Mutating a minibinder against a phage tail assembly protein

The target is a phage tail assembly protein from Ralstonia pickettii, possibly a single domain of it: MAKILNLDKLSSNDERELNIGGNAYPVKPMSVEDFIETTLTAERLEGEKSIAKQIQATVKLIKRSVPTIDEQTLLQLSLEQLRAVTAFVRGEDPADIVEEREAGSGN

The starting binder is: MSKRERIIKRAEELERILEEARREHGVSFRKGPDASLLREALEKGEDKEAPLFIADQVRYAVKQVIRFHPELKEKLEEALRKIAEIKREIEELN

Predicted structure:
Amino acid sequence: MAKILNLDKLSSNDERELNIGGNAYPVKPMSVEDFIETTLTAERLEGEKSIAKQIQATVKLIKRSVPTIDEQTLLQLSLEQLRAVTAFVRGEDPADIVEEREAGSGN
Amino acid sequence: MSKRERIIKRAEELERILEEARREHGVSFRKGPDASLLREALEKGEDKEAPLFIADQVRYAVKQVIRFHPELKEKLEEALRKIAEIKREIEELN
Repeated sequence: MAKILNLDKLSSNDERELNIGGNAYPVKPMSVEDFIETTLTAERLEGEKSIAKQIQATVKLIKRSVPTIDEQTLLQLSLEQLRAVTAFVRGEDPADIVEEREAGSGN
Repeated sequence: MSKRERIIKRAEELERILEEARREHGVSFRKGPDASLLREALEKGEDKEAPLFIADQVRYAVKQVIRFHPELKEKLEEALRKIAEIKREIEELN
């Protein structure tokens, strides 16, 4: 009897969407290529002291995960919004993201 | 000690925890900036968004090390708790 590994059963149904200004932007699942590219980018930036360059690198990583969003849309976000988007594309639960931000205000 | 000086001290403690993990267990927090950037951002100004951004990046790097080195979970959970404390205190500035 054949032994079968069905990779489709191992994939999560990872359908995530960003909503910004009434527009929906689907989030691409993390591939092995994405993991490699994010790791290489972080290693290149490990000694980088410019916060602006760290933010620019983060915007590029978000665009890799959300290829339909244009860079200018991300650049117009507040840093608070950018932090939330970053956490979300990295797989954090939106309820936890919102809770953390509100707790920092008045918890 | 001022509230900002207290947060800077907590950031220094975070740096020590992560450096100890690097030294004693051979791990690298490659998925984020060096933790000293958080302390430096706190030392430089009144802006609280830049240190919050850096704190989130350091937090992610720590989580990735826990993912691949679960034997370090208890030690690095201390770092995560410290980051959460730092973020909460930064939010309370001004």

All structures and mutation effects here are inferred from computer predictions, not measured.

Should I expect P33H, D56F and E92Q together to leave predicted binding intact, or change it? The binder's loop residue Pro33 rests on target Gln54, its Asp56 in helix 3 forms a salt bridge with target Arg83, and its Glu92 has no steady contact. They change it for the worse, and the starting design remains the current lead. The mutant has no reliable placement on the target. Losing the Asp56 charge pair could contribute, but the mutations cannot be judged separately.

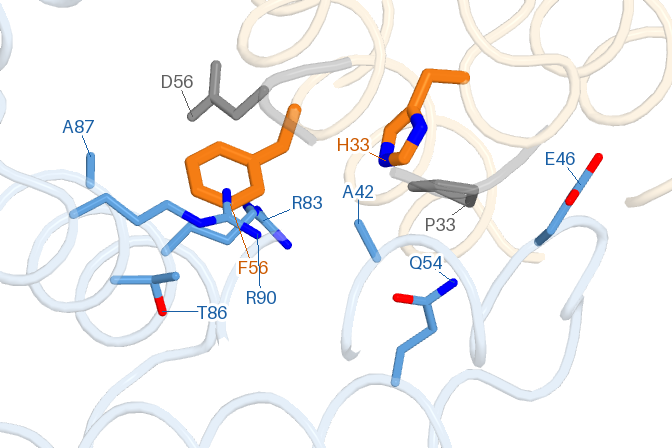
D56F and P33H near target Gln54, Arg83 and Arg90, with old side chains gray, new ones orange and target residues blue. Here and below, any dashes link polar atoms that lie close in one sampled model; the discussion ignores those that don't recur across predictions.

Would E91K, in helix 4 where the binder's glutamate lies against target Gly104, tighten or loosen the modelled grip? It tightens it, and this mutant becomes the current lead. Lys91 forms a salt bridge with target Glu100 and a hydrogen bond to its backbone. Putting a positive charge beside this acidic residue apparently outweighs the cost of approaching target Arg83.

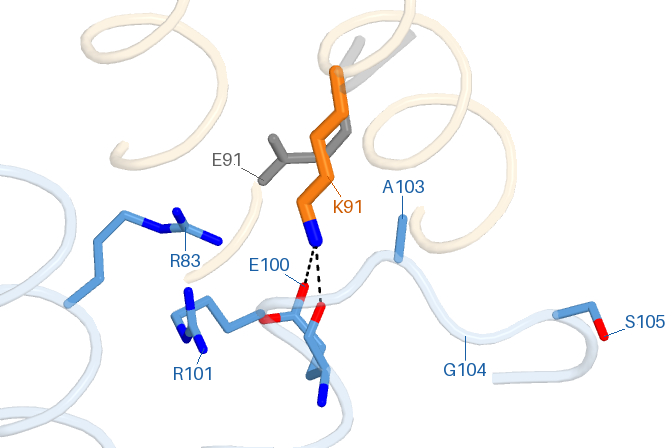
E91K with target Arg83, Glu100 and Gly104.

The binder's loop residue Lys31 touches target Phe35 and Thr39, hydrogen bonding to the latter. May I ask whether K31Y is bad news for predicted binding? It is neither good nor bad, and is not kept. Tyr31 only grazes target Ala42, so the lysine's contacts seem to contribute little.

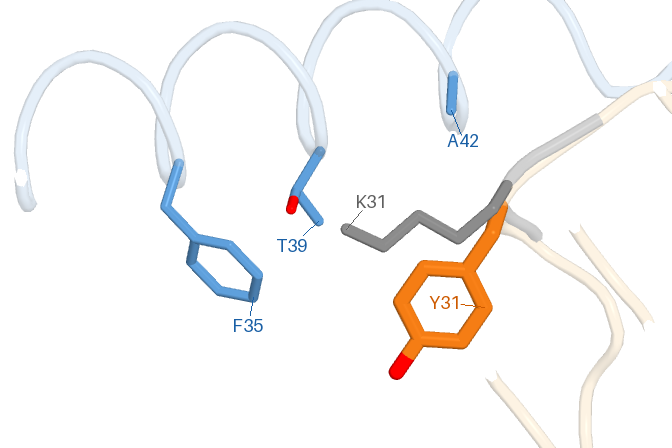
K31Y with target Phe35, Thr39 and Ala42.

Tighter or looser predicted binding after E40K, L52E and R88M? The binder's Glu40 in helix 2 pairs with target Lys49, its Leu52 in helix 3 leans on target Arg83, and its Arg88 has no regular partner. Much looser, so the mutant is dropped. No convincing complex emerges. Setting lysine against lysine and removing the leucine's hydrophobic surface are both plausible causes.

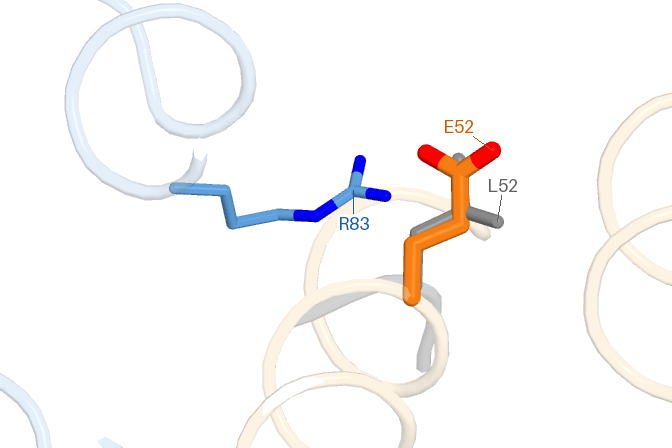
L52E beside target Arg83.

Should I expect K31Y, P51L and R67E together to preserve predicted binding, or change it? Binder Lys31 still meets target Phe35 and Thr39, while Pro51 and Arg67 in the binder's helix 3 make no steady contact. They change it for the better, and all three enter the current lead. None of the new residues holds onto the target. Elsewhere, binder Tyr60 gains contact with target Thr86 and a hydrogen bond to the Ala87 backbone, while binder Gln57 loses its bond to target Arg90. The gain may be indirect, perhaps because leucine supports a helix better than proline, but no mutant isolates this.

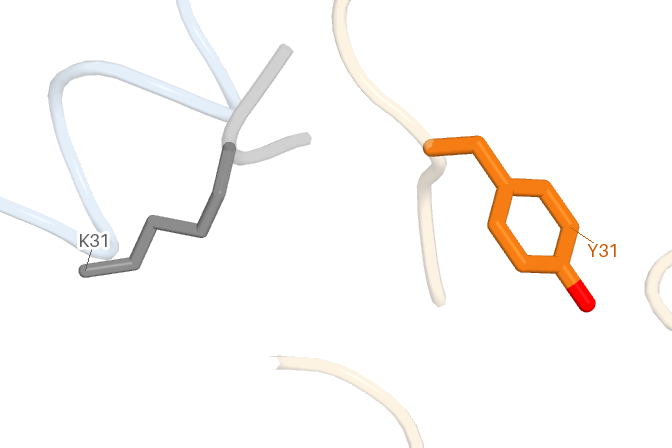
K31Y, with the old binder overlaid on the new pose and no target residue near enough to draw.

Phe53, in the binder's helix 3, nestles among target Gln54, Ile55, Thr58 and Arg83. Would F53Q tighten or loosen the modelled grip? It loosens it greatly and is discarded. The binder no longer settles into a trustworthy position. A smaller, polar glutamine probably cannot replace the broad nonpolar surface that the ring presents to this pocket.

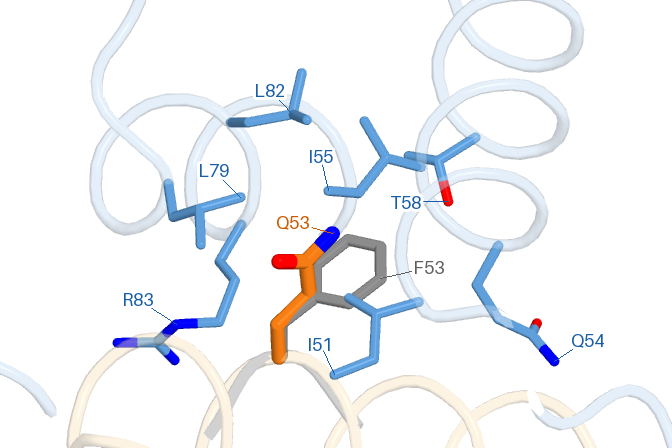
F53Q laid onto the earlier pose, with target Gln54, Ile55, Thr58, Leu82 and Arg83.

Are E40N, K87R and K91D bad news for predicted binding? Binder Glu40 pairs with target Lys49, while Lys87 and Lys91 in helix 4 both pair with target Glu100. Yes, they are bad news, and the current lead stays. Arg87 keeps its salt bridge, but Asn40 and Asp91 have no steady contacts. The two lost charge pairs are the likeliest explanation, though their shares are unknown.

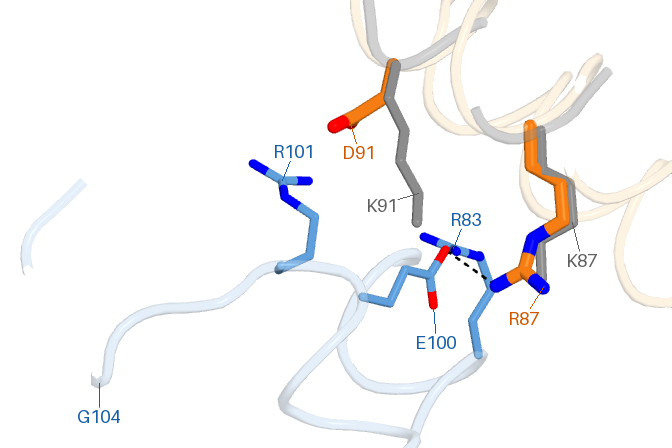
K87R and K91D with target Arg83, Glu100 and Gly104.

Tighter or looser predicted binding after E40L, E49D and I54P? Binder Glu40 pairs with target Lys49. In helix 3, binder Glu49 touches target Leu79 and Glu80 and pairs with Arg83, and binder Ile54 touches target Ile51. Looser, so none is kept. Leu40 still meets target Lys49 but cannot form a salt bridge, Asp49 scarcely reaches target Leu79, and Pro54 stays against target Ile51. Binder Pro33 and Ser36 also lose contacts. Fewer charge pairs and a proline straining the helix could both be responsible.

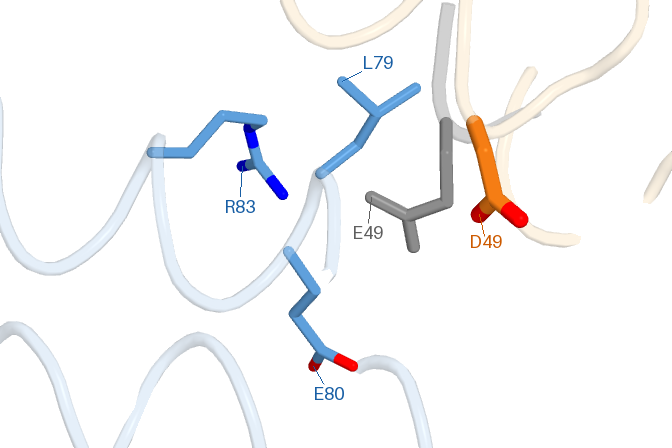
E49D with target Leu79, Glu80 and Arg83.

Binder Asp56 forms a salt bridge with target Arg83 and lies near target Glu100. Should I expect D56E to leave predicted binding intact, or change it? It changes it greatly for the worse, and aspartate stays. No dependable pose is found, although the charge is the same. The extra methylene may misplace the carboxylate, suggesting that reach matters here as well as charge.

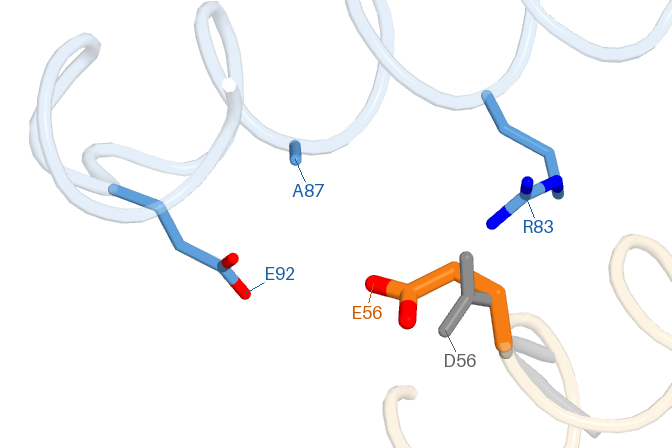
D56E laid onto the earlier pose, with target Arg83, Ala87 and Glu92.

Would Y31F, at a binder loop position now without steady target contact, tighten or loosen the modelled grip? Neither, likely, and tyrosine stays. Phe31 merely brushes target Ala42 and Glu46. With lysine, tyrosine and phenylalanine faring alike in single swaps, this position appears tolerant.

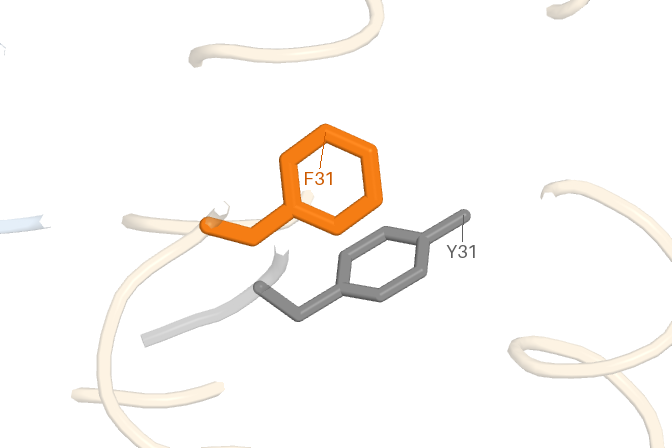
Y31F, with no target residue near enough to draw.

Binder Tyr31 and Glu67 have no regular partners, whereas Lys91 bonds to target Glu100 and touches Gly104. May I ask whether the reversions Y31K, E67R and K91E are bad news for predicted binding? Yes, very bad, and they are set aside. Lys31 skims target Ala42, Glu43 and Glu46, Arg67 meets target Phe35, and Glu91 keeps only the Gly104 contact. Losing the bonds to target Glu100 fits the earlier results at position 91, though Arg67 may share the blame.

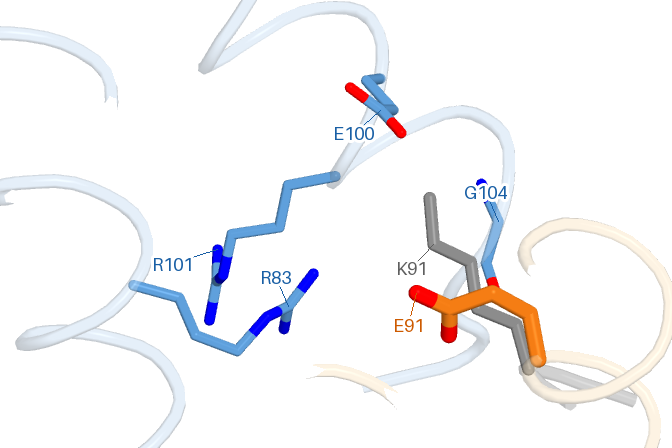
K91E with target Arg83, Glu100 and Gly104.

Tighter or looser predicted binding after E49L, where the binder's glutamate touches target Leu79 and pairs with Arg83 but also sits close to Glu80? Tighter, and this mutant becomes the current lead. Leu49 lies against target Leu79, and the binder shifts. Its Asp34 gains a backbone hydrogen bond with target Glu46 and its Gln57 regains target Arg90, while its Arg30 loses a salt bridge and its Tyr60 leaves target Thr86 and Ala87. Hydrophobic contact without repulsion from Glu80 seems worth more than the old charge pair.

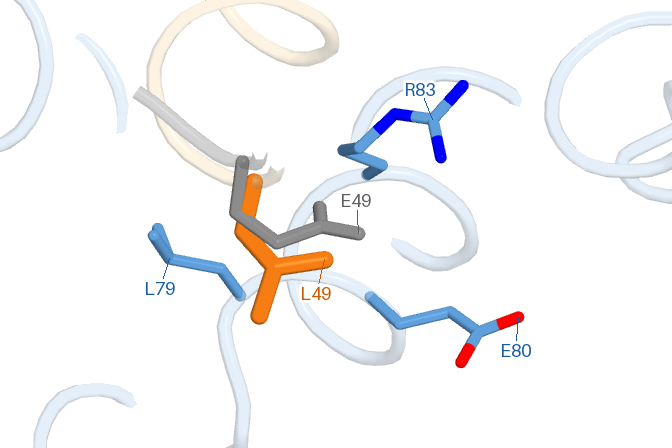
E49L with target Leu79, Glu80 and Arg83.

Should I expect F29R, replacing a binder loop residue that only grazes target Glu46, to preserve predicted binding or change it? It leaves it about intact and is not adopted. Arg29 hydrogen bonds to target Thr39, and binder Arg30 pairs with target Glu46 again, but the backbone bond from binder Asp34 disappears. These gains and losses may cancel.

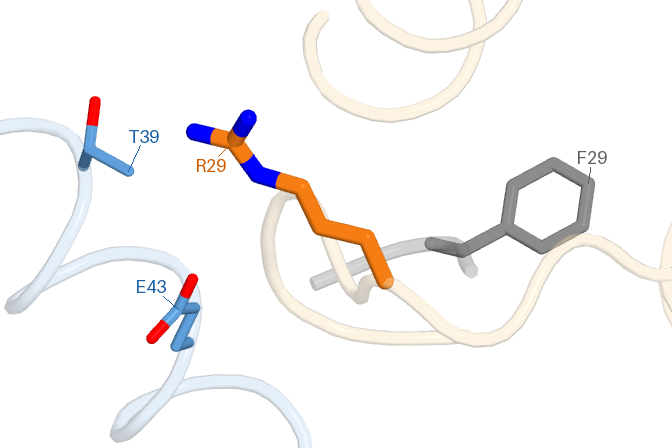
F29R near target Thr39 and Glu43, with the old binder overlaid on the new pose.

Would P33S, where the binder's proline rests on target Gln54, tighten or loosen the modelled grip? It loosens it, so proline stays. Ser33 hardly meets that glutamine, binder Leu37 loses contact with it, and binder Asp34 loses its backbone bond to target Glu46. Proline probably supplies both a packing surface and the rigidity to position this loop.

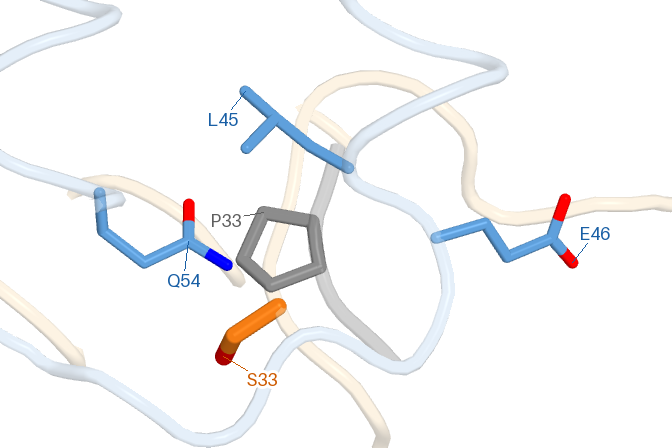
P33S with target Leu45, Glu46 and Gln54.

Binder Leu52 lies against target Arg83. Is L52F bad news for predicted binding? Yes, very bad, and it is discarded. Phe52 still touches the arginine, but binder Phe53 loses target Gln54, binder Arg59 loses target Ile97, and the Asp34 backbone bond goes. The bulkier ring may nudge helix 3 out of its best position.

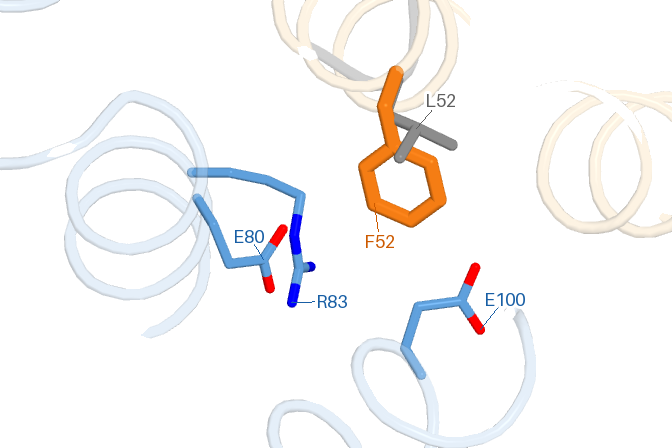
L52F with target Glu80, Arg83 and Glu100.

Tighter or looser predicted binding after R22K, F29R and I90L? The binder's Arg22 in helix 1 and Ile90 in helix 4 have no steady target contact, and its Phe29 just brushes target Glu46. Tighter, and all three join the current lead. Lys22 forms a salt bridge with target Glu46, Arg29 lightly touches target Phe35 and Thr39, and Leu90 has no steady partner. Binder Gly32 gains a backbone hydrogen bond with target Ala42 as Asp34 loses its own to Glu46. Since F29R alone made little difference, the new salt bridge is a plausible contributor, though it is never tested separately.

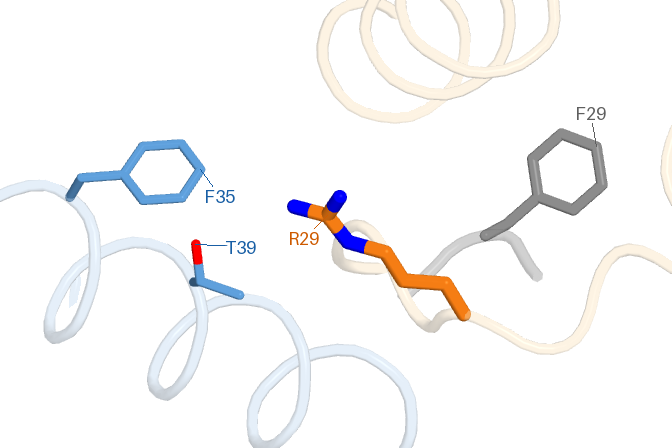
F29R near target Phe35 and Thr39, with the old binder overlaid on the new pose.

Should I expect G32F to leave predicted binding intact or change it, given that this binder glycine bonds backbone to backbone with target Ala42? It changes it greatly for the worse, and glycine stays. Phe32 finds no steady contact, binder Pro33 and Ile54 lose target Gln54, and binder Asp56 packs less against target Arg83. The loop may need glycine's small size or backbone freedom to approach the target.

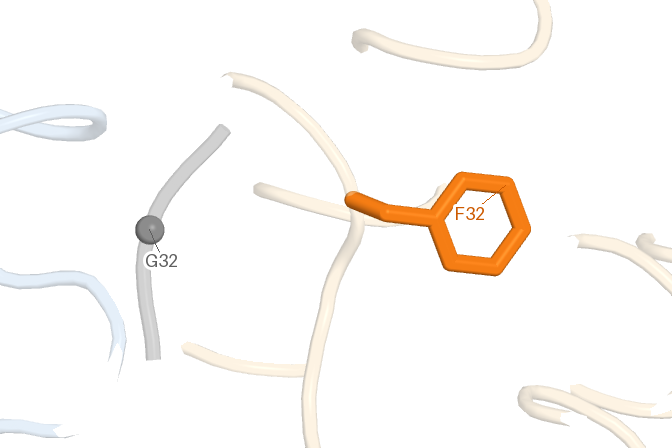
G32F, with the old binder overlaid on the new pose and no target residue near enough to draw.

The best design overall carries R22K, F29R, K31Y, E49L, P51L, R67E, I90L and E91K. It is predicted to bind far better than the start, with a confidently modelled interface. Its sequence is: MSKRERIIKRAEELERILEEAKREHGVSRRYGPDASLLREALEKGEDKLALLFIADQVRYAVKQVIEFHPELKEKLEEALRKIAEIKRELKELN

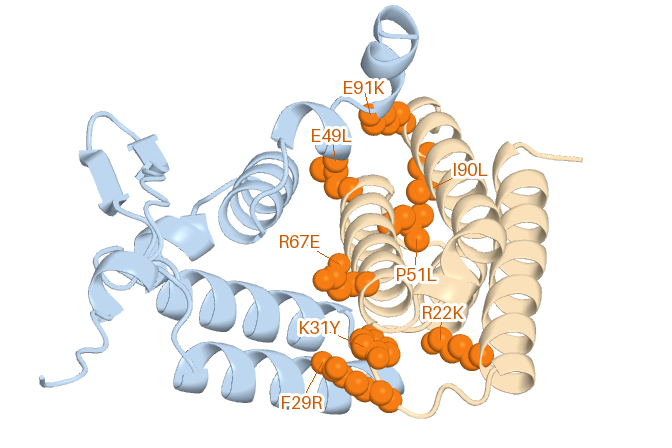
The whole final complex, with the target pale blue, the binder pale orange and side chains that differ from the start as orange spheres.

What does this target want from a binder? The predictions favor an interface centered on helix 3: aromatic Phe53 among target Gln54, Ile55, Thr58, Leu82 and Arg83, Leu52 and the short, acidic Asp56 against target Arg83, and hydrophobic Leu49 against target Leu79. In the binder's loop they favor Gly32 and Pro33, while positions 29 and 31 appear forgiving.

Around this core they favor complementary charges. Binder Lys91 helps near the target's acidic tail, though in the best design it bonds to the backbone of target Val98 while binder Lys87 pairs with target Glu100. Binder Glu40 opposite target Lys49 and binder Lys22 opposite target Glu46 also look useful, on evidence from combined mutations only. The predictions argue against glutamine at binder position 53, a longer acid at 56, bulky rings at 32 or 52, serine at 33, and acidic residues at 49 or 91.